# Shaping a nanobody against an AhpD-family protein

A phenylalanine at the end of a helix, flanked by a lysine and a glycine, marks this binding site. The target is an alkylhydroperoxidase-like protein of the AhpD family, from the Bacteroidota/Chlorobiota group, and the binder is a nanobody. All structures and effects on binding described here are computed, not measured.

Target sequence: MERCEAIRQTVQQKFGFVPQLFEELLRTNPAVAEAYLQAGAALQQGVLSPPEQQIVQLTVAAWNACHYCTAAHGTAALGMGLSPETVDAILEGRLPEDERLALLVEATRAVLERRGWLDEDALQKLEARGLDRAALYEIIALIGVKTITNYINHLAHTPVDEVFRPVTERTAYRRLVESTTV

Starting nanobody: EVQLVESGGGLVQAGGSLRLFCAASGFTVSDSSMSWLRQAPGKRREWVALIFKNDIILYADSVKDRFTISRDNAKNTVSLQMNSLKPEDTAIYFCARLELDSNFFGGLSISYWGQGTQVTVSS

Here is the predicted structure of the unmutated complex.
């Protein structure tokens, strides 16, 4: 299994540990792990800034109620200097106070809710607020990529890594988990 | 040319204390998220403490309430105060600079590692 071990070593070097999501992916289907990594690398060349991409990914994870990914992306958002109140708002289905972040959250939710069926009036309103088509296509790509891991984590019941505790200890996170427990 | 140099390791009796230092060059510690990790013999490297650039701090459960991470912006250093040391804390300790990227996965990646400093706790 030289390919799996090479991917594992890359992940270990990149993150300083092997996230539980990658343990599951590498055990079950390494091609999915590789596809996910390649898509992420390509999207780093996008038009959204790293904090903006993080907010979009957190929004998708909260929408899909992925316990793992909300913890991971919420922690990354805090680490990038975004406020705990912003993370909480997104986890609770509200809008952050920052106008640019609110725009991104609104656009992401609109795409998810309508399954991409945004009419011309909606598109014009987003553009008037500074969200052009290039950014919108990137949001759609992030929705697709994040949905891959969100759904896999639902099936696998992926344990949340300890390093994501800054989010798992928040009331907003605990309420999200409670609302989706069957 | 980023460099991280750890120091302060050594041999200490169980229950004792050590303070580790990480001297950084080529970047500003106050603008970075920093971490201490450790690797015990025969085990994978594990994180111990994180300090984000917005000063949010996180500890591994195994060291919570015993270890304290801090930074000294004037000296451009990160330190780890280790109290109530146990034999299980025996490891090589590494200072690391975190890169927070947009790459979807929590965004916590390590861009640079120091050479490490040995901490040995005798029973």
């Amino acid at each position: 299994m030289e390919r799996c071990e090479a991917i594992r070593q890359t992940v270990q070097q990149k993150f300083g540990f092997v996230p539980q999501l990658f343990e599951e992916l590498l055990r079950t289907n390494p091609a999915v792990a590789e596809a996910y990594l390649q898509a992420g690398a390509a999207l780093q060349q996008g038009v959204l800034s790293p904090p903006e991409q993080q907010i979009v990914q957190l929004t998708v994870a909260a929408w899909n109620a992925c316990h793992y990914c909300t913890a991971a992306h919420g922690t990354a958002a805090l680490g990038m200097g975004l406020s705990p109140e912003t993370v909480d708002a997104i986890l609770e289905g509200r809008l952050p106070e920052d106008e640019r972040l609110a725009l991104l959250v609104e656009a992401t939710r609109a795409v998810l809710e309508r399954r991409g069926w945004l009419d011309e009036d909606a598109l014009q309103k987003l553009e008037a607020r500074g969200l052009d088509r290039a950014a919108l296509y990137e949001i759609i790509a992030l929705i697709g990529v994040k949905t891959i891991t969100n759904y896999i984590n639902h099936l696998a019941h992926t344990p949340v890594d300890e390093v994501f505790r800054p989010v798992t200890e928040r009331t907003a996170y605990r309420r999200l988990v409670e609302s989706t427990t069957v | 040319e980023v460099q991280l140099v750890e120091s302060g390791g050594g041999l200490v009796q169980a229950g004792g204390s050590l303070r580790l230092f990480c001297a950084a060059s080529g970047f500003t510690v106050s603008d970075s998220s920093m971490s201490w990790l450790r690797q015990a013999p025969g085990k994978r490297r594990e994180w111990v403490a994180l300090i984000f650039k917005n000063d949010i701090i996180l500890y591994a459960d195994s060291v919570k309430d015993r270890f304290t991470i801090s930074r000294d912006n004037a000296k451009n250093t990160v330190s780890l105060q280790m109290n109530s040391l146990k034999p299980e804390d025996t490891a090589i300790y590494f200072c690391a600079r975190l890169e927070l990227d947009s790459n979807f996965f929590g965004g916590l990646s390590i861009s640079y590692w120091g050479q490490g400093t040995q901490v040995t706790v005798s029973s």

Numbering is sequential along each chain and follows no antibody scheme. At the start, the binder's CDR3 lies against that phenylalanine, target F15, and reaches several neighboring helices. CDR2 meets target T75 to M80 and V163 to P166, while framework residues R44 and D61 form salt bridges with target E23 and R165, respectively.

## 1. D101N+S102G+F104E+I110V

D101N+S102G+F104E+I110V, all in CDR3, gives a predicted gain over the starting design. The salt bridge to target K14 passes from binder position 101 to E104, which keeps the old contact with target L37 and adds hydrogen bonds to Y36 and A41. Binder N101 rests on target P50, G102 gives up serine's hydrogen bond to target Q53, and V110 preserves the backbone bond to target K14.

Glutamate may use position 104 better than phenylalanine, although no change is isolated. All four are carried forward.

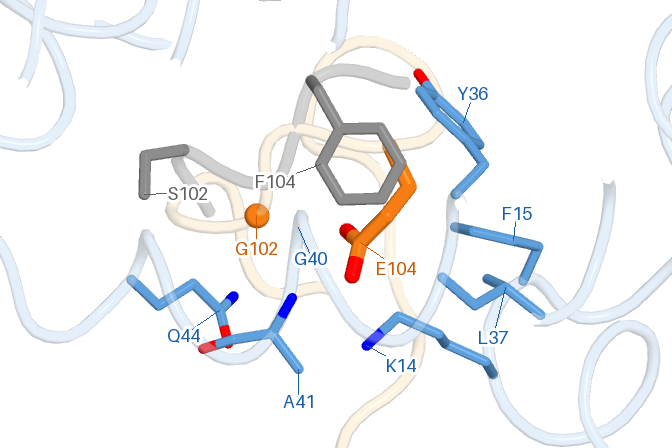
F104E and S102G near target K14, Y36, L37 and A41, with old side chains gray, new ones orange and target residues blue. These views use one predicted model apiece and draw its polar contacts as dashes; the text follows the consensus of the predictions, so the two can differ.

## 2. N103T

N103T in CDR3 is predicted to strengthen binding. Like asparagine, threonine hydrogen-bonds to the backbone of target G40, but it also nestles against target L43, Q44 and Q53. Its branch carries both a hydroxyl and a methyl group, which probably lets it fill the space while remaining a hydrogen-bond partner. T103 is kept.

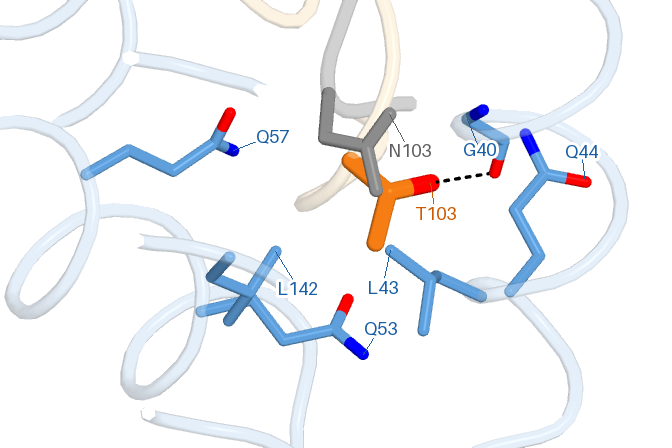
N103T among target G40, L43, Q44 and Q53.

## 3. N54R+L58R+T103V

N54R+L58R+T103V scores far below the best design so far. In CDR3, valine keeps threonine's packing and reaches target L142, but has no hydroxyl to bond with target G40. In CDR2, R54 bonds to the backbone of target G81 instead of L78, R58 loses target V163, and neighboring Y59 loses its backbone bond to target R165.

The missing hydroxyl or the added positive charge near target R165 could each contribute. The variant is dropped.

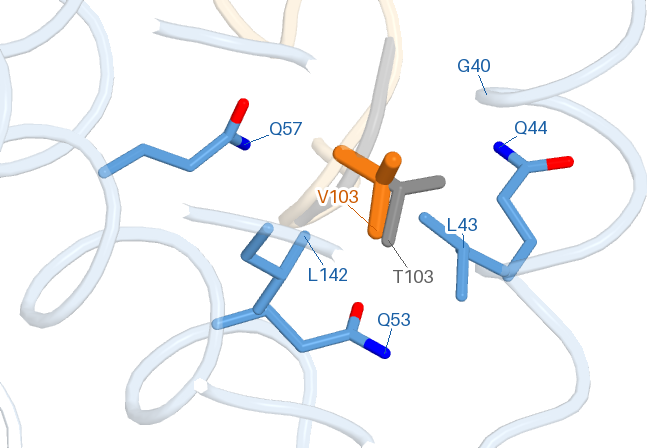
T103V beside target G40, L43, Q53 and L142.

## 4. Y59E+G102L+T103H

Y59E+G102L+T103H brings a large predicted loss. Beforehand, Y59 in CDR2 and G102 in CDR3 make backbone hydrogen bonds to target R165 and Q57, and T103 bonds to target G40. The variant cannot be placed reliably on the target, so its contacts offer no explanation. None of the changes is kept.

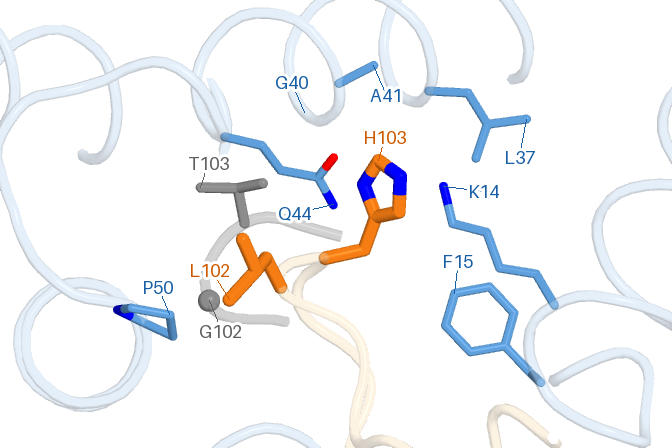
T103H and G102L with target L37, G40, Q44 and P50.

## 5. K53S+G106F+S109T

K53S+G106F+S109T is predicted to boost binding greatly. Glycine at CDR3 position 106 only grazes the target, whereas phenylalanine sits among target F15, P19, L21, F22, Y68, A72 and F164. Binder positions 53 in CDR2 and 109 in CDR3 make little contact before or after. Nearby, binder E104 loses its salt bridge to target K14, while G102 and T103 gain hydrogen bonds to target Q54 and Q44.

Burying a ring in this hydrophobic, aromatic pocket is the likeliest reason, though G106F is not tested alone. All three changes go forward.

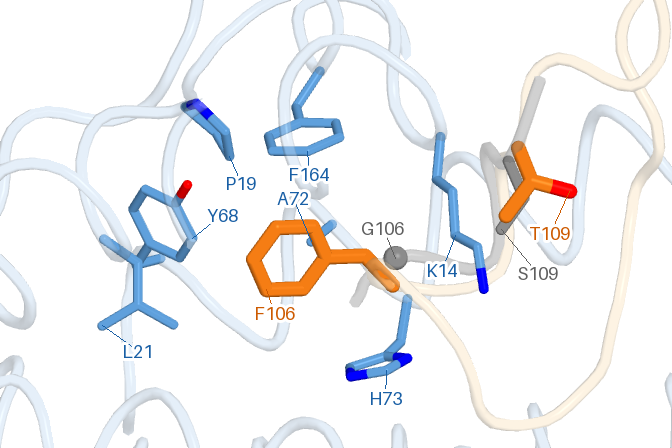
G106F and S109T with target K14, P19, L21, Y68 and F164.

## 6. L58I+T103L+E104W

With L58I+T103L+E104W, binding is predicted to weaken. In CDR2, I58 touches the same target residues as leucine, V163 and P166. In CDR3, L103 retains packing but forfeits threonine's hydrogen bonds to the backbone of target G40 and Q44. Binder W104 leaves target A41 and Q44 for K14, F15, Y36 and G40.

The extra hydrophobic contact may not repay the lost polar bonds. The best design so far stands.

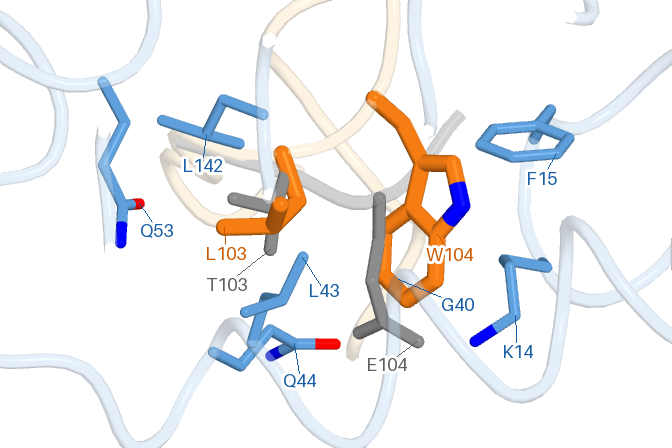
T103L and E104W near target K14, F15, G40 and Q44.

## 7. F52Y+T103H+E104A

F52Y+T103H+E104A is predicted to diminish binding sharply. In CDR2, Y52 keeps target G79 but loses T75. In CDR3, H103 hydrogen-bonds to target L43 and Q53 instead of G40 and Q44, and A104 trades target A41 and Q44 for F15. Binder Y59 also loses its bond to target R165.

Such scattered differences suggest that the binder shifts, perhaps to accommodate the larger side chains. The changes are discarded.

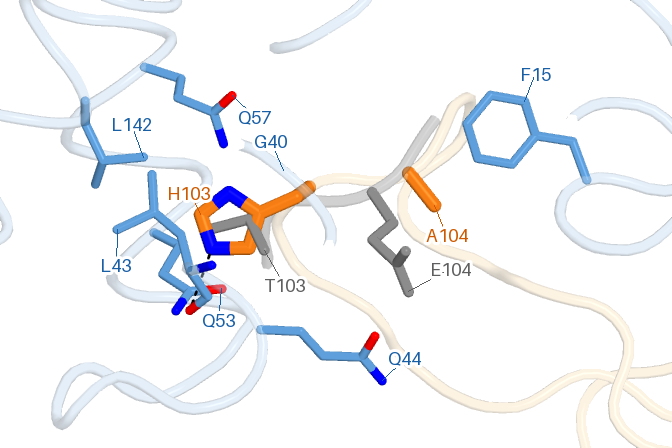
T103H and E104A with target F15, L43, Q44 and Q53.

## 8. I56Q+Y59A+F106L

I56Q+Y59A+F106L scores below the best design so far. In CDR3, L106 still occupies the aromatic pocket but no longer reaches target L21. In CDR2, Q56 gives up isoleucine's contact with target L78, and N54 loses its hydrogen bond to the same residue. Binder A59 keeps the bond to target R165, which needs only the main chain.

A less complete pocket fit and a looser CDR2 are both plausible causes. The variant is set aside.

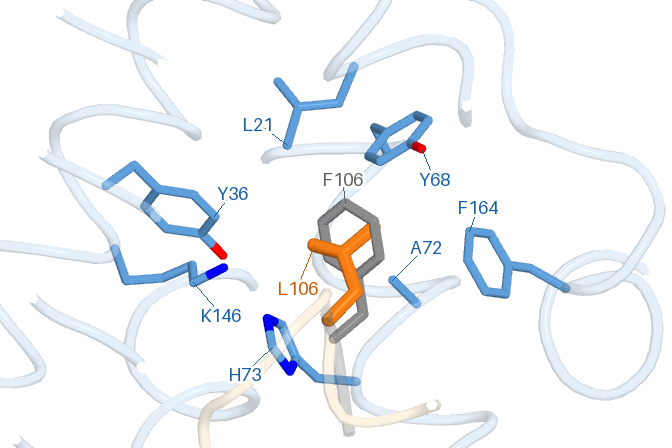
F106L among target L21, Y68, A72 and F164.

## 9. G107F

G107F in CDR3 gives a predicted loss. Where glycine makes little contact, the ring meets target T75, A76 and F164. However, binder F52 loses target T75, and binder F105 moves from target V11 and K14 toward L21. The ring seems to disturb neighbors that are already well placed, so glycine stays.

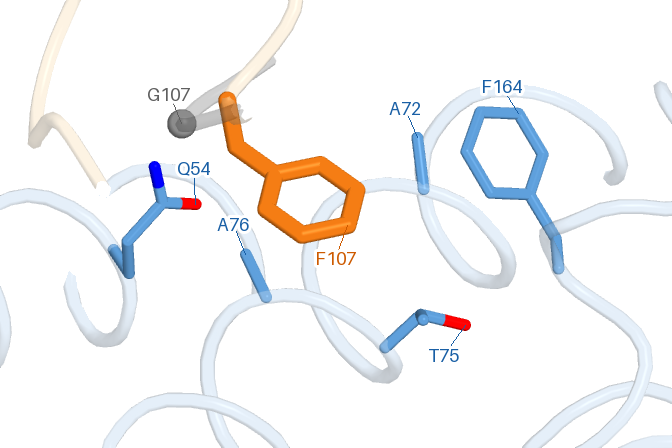
G107F beside target T75, A76 and F164.

## 10. L58M

L58M in CDR2 leaves predicted binding essentially unchanged. Methionine lies against target V163 and P166 just as leucine does, consistent with an exchange between hydrophobic side chains of similar size. The change is not adopted.

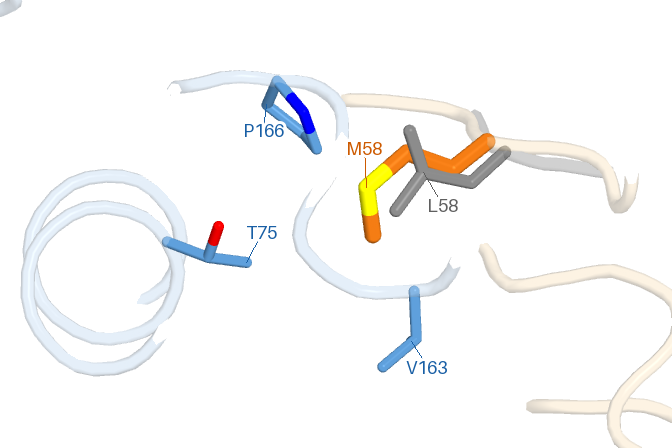
L58M near target T75, V163 and P166.

## 11. L50F

L50F in CDR2 is predicted to weaken binding. Phenylalanine presses against target V163, which leucine only brushes, but binder F52 loses contact with target T75. As with G107F, added bulk may win a contact at a neighbor's expense. L50 remains.

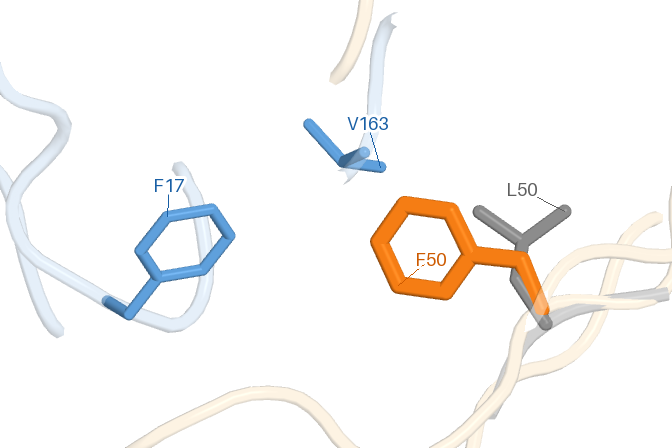
L50F with target F17 and V163.

## 12. L58D+L100I+G107W

A large predicted loss follows L58D+L100I+G107W. In CDR2, D58 exchanges contact with target V163 for a salt bridge to target R165. In CDR3, I100 adds target A76, while W107 covers target A72, T75, A76 and F164 and hydrogen-bonds to the A72 backbone.

Binder F105 again leaves target V11 and K14. This echoes G107F and suggests that a large residue at 107 rearranges the loop, although the other changes may add to the cost. None is retained.

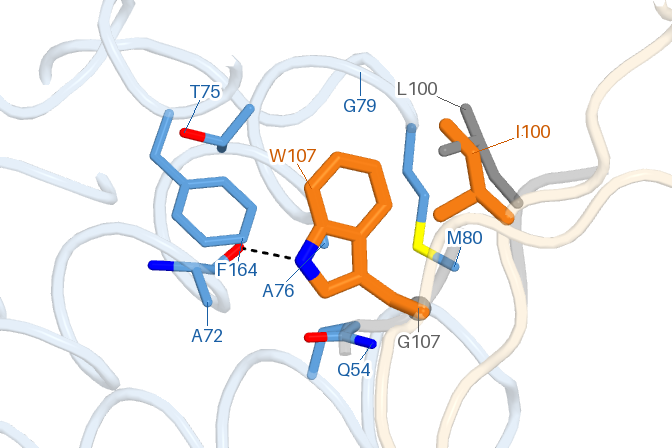
G107W and L100I near target A72, T75, A76, M80 and F164.

## 13. S32A

S32A in CDR1 scores about level with the best design so far. Neither serine nor alanine makes a lasting contact with the target, so removing the hydroxyl probably matters little to the interface. S32 stays.

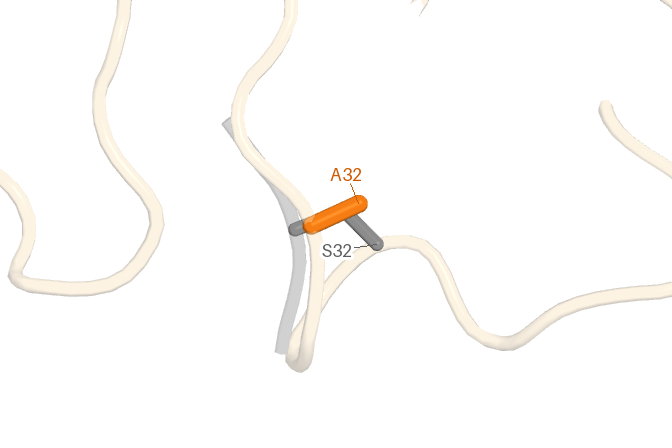
S32A, with no target residue close enough to be drawn.

## 14. S30R+E104D+L108I

S30R+E104D+L108I is predicted to diminish binding. Position 30 in CDR1 has no stable target contact with either side chain. In CDR3, D104 forms a salt bridge to target K14 and a hydrogen bond to Q44, but loses glutamate's packing against target A41 and Q44. Binder I108 touches target A76, where leucine meets F15.

Either CDR3 change could be responsible, and the variant is dropped.

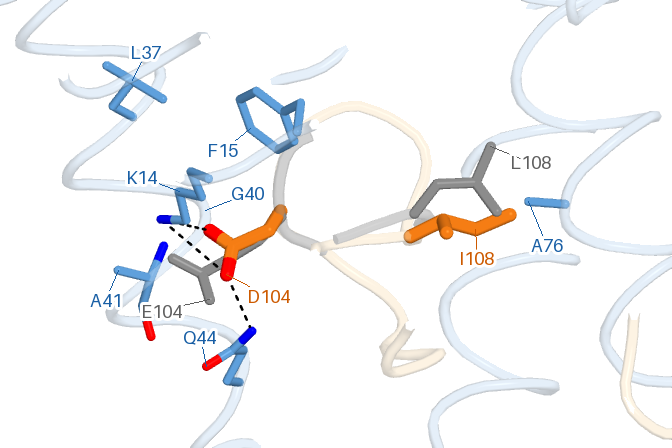
E104D and L108I with target K14, F15, A41, Q44 and A76.

## 15. L58A

L58A in CDR2 scores above the best design so far. Alanine lets go of target V163 but keeps P166, which binder I56 now reaches too. Elsewhere, binder F105 and W113 lose packing against target F22 and Q13, respectively.

A smaller side chain may let CDR2 settle more comfortably against target P166, though the contacts explain the result only in part. A58 is carried forward.

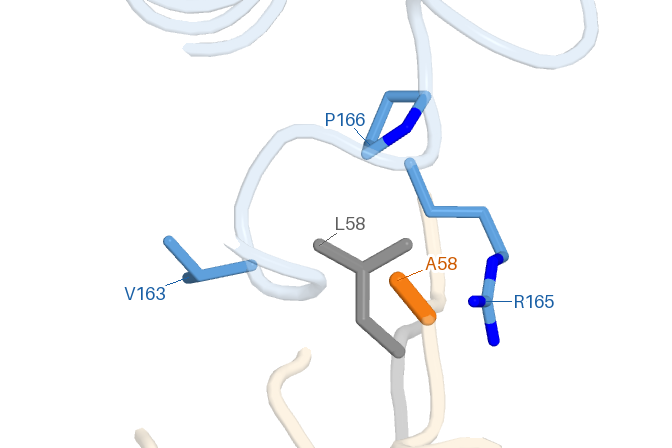
L58A beside target V163, R165 and P166.

## 16. V110E

V110E in CDR3 is predicted to weaken binding severely. Valine makes a backbone-to-backbone hydrogen bond with target K14, whereas glutamate holds no stable contact. Binder E104 also loses its hold on target A41 and Q44.

The charged side chain probably alters how the loop sits, so even a main-chain bond can depend on the residue that carries it. V110 is retained.

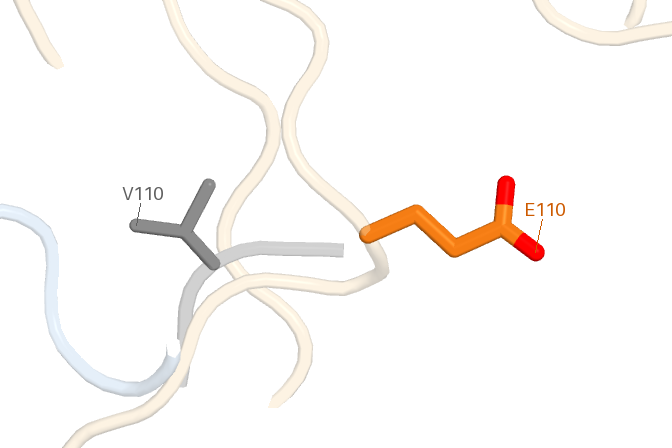
V110E with the old binder laid onto the new pose and no target residue close enough to be drawn.

## 17. E104D

On its own, E104D in CDR3 gives a predicted loss. Aspartate keeps the hydrogen bond to target Q44 and gains a salt bridge to target K14, but loses A41. Target F22 also passes from binder F106 to F105.

Both side chains carry the same charge, so glutamate's extra length seems to be worth more here than the salt bridge. E104 stays.

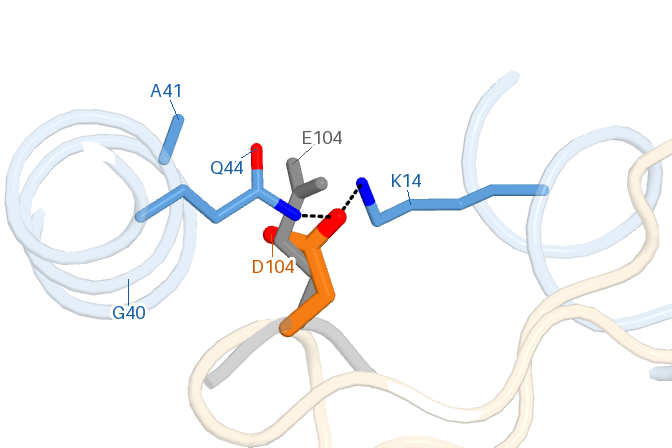
E104D among target K14, G40, A41 and Q44.

## The final design

The best design overall is variant 15, which carries K53S+L58A+D101N+S102G+N103T+F104E+G106F+S109T+I110V. It shows a large predicted gain over the start, and its interface is modelled with confidence.

Final nanobody: EVQLVESGGGLVQAGGSLRLFCAASGFTVSDSSMSWLRQAPGKRREWVALIFSNDIIAYADSVKDRFTISRDNAKNTVSLQMNSLKPEDTAIYFCARLELNGTEFFGLTVSYWGQGTQVTVSS

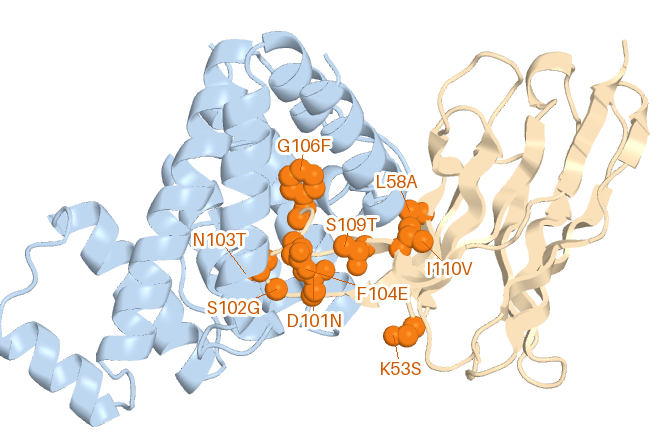
The whole final complex, with the target pale blue, the binder pale orange and side chains that differ from the start as orange spheres.

## What this target wants from a binder

The predictions favor a CDR3 with an aromatic anchor beside a compact polar segment. Binder F106 fills the pocket lined by target F15, F22, Y68 and F164, while F105 covers target V11, K14, F15 and L37. Just before them, G102 offers backbone hydrogen bonds, threonine at 103 combines close packing with bonds to the target backbone, and glutamate at 104 reaches target A41 and Q44. Hydrophobic valine or isoleucine at 110 supports the backbone bond to target K14.

In CDR2, the favored design has F52 and I56 against target T75 to G79 and a small alanine at 58 beside target P166. Framework R44, W47 and D61 also make contacts, but their preferences are untested.

The predictions disfavor large rings at binder positions 50 and 107, glutamate at 110 and the shorter aspartate at 104. Every replacement of T103 also scores lower, though always alongside other changes. An added contact or salt bridge tends to bring no predicted gain when it displaces neighbors that already fit.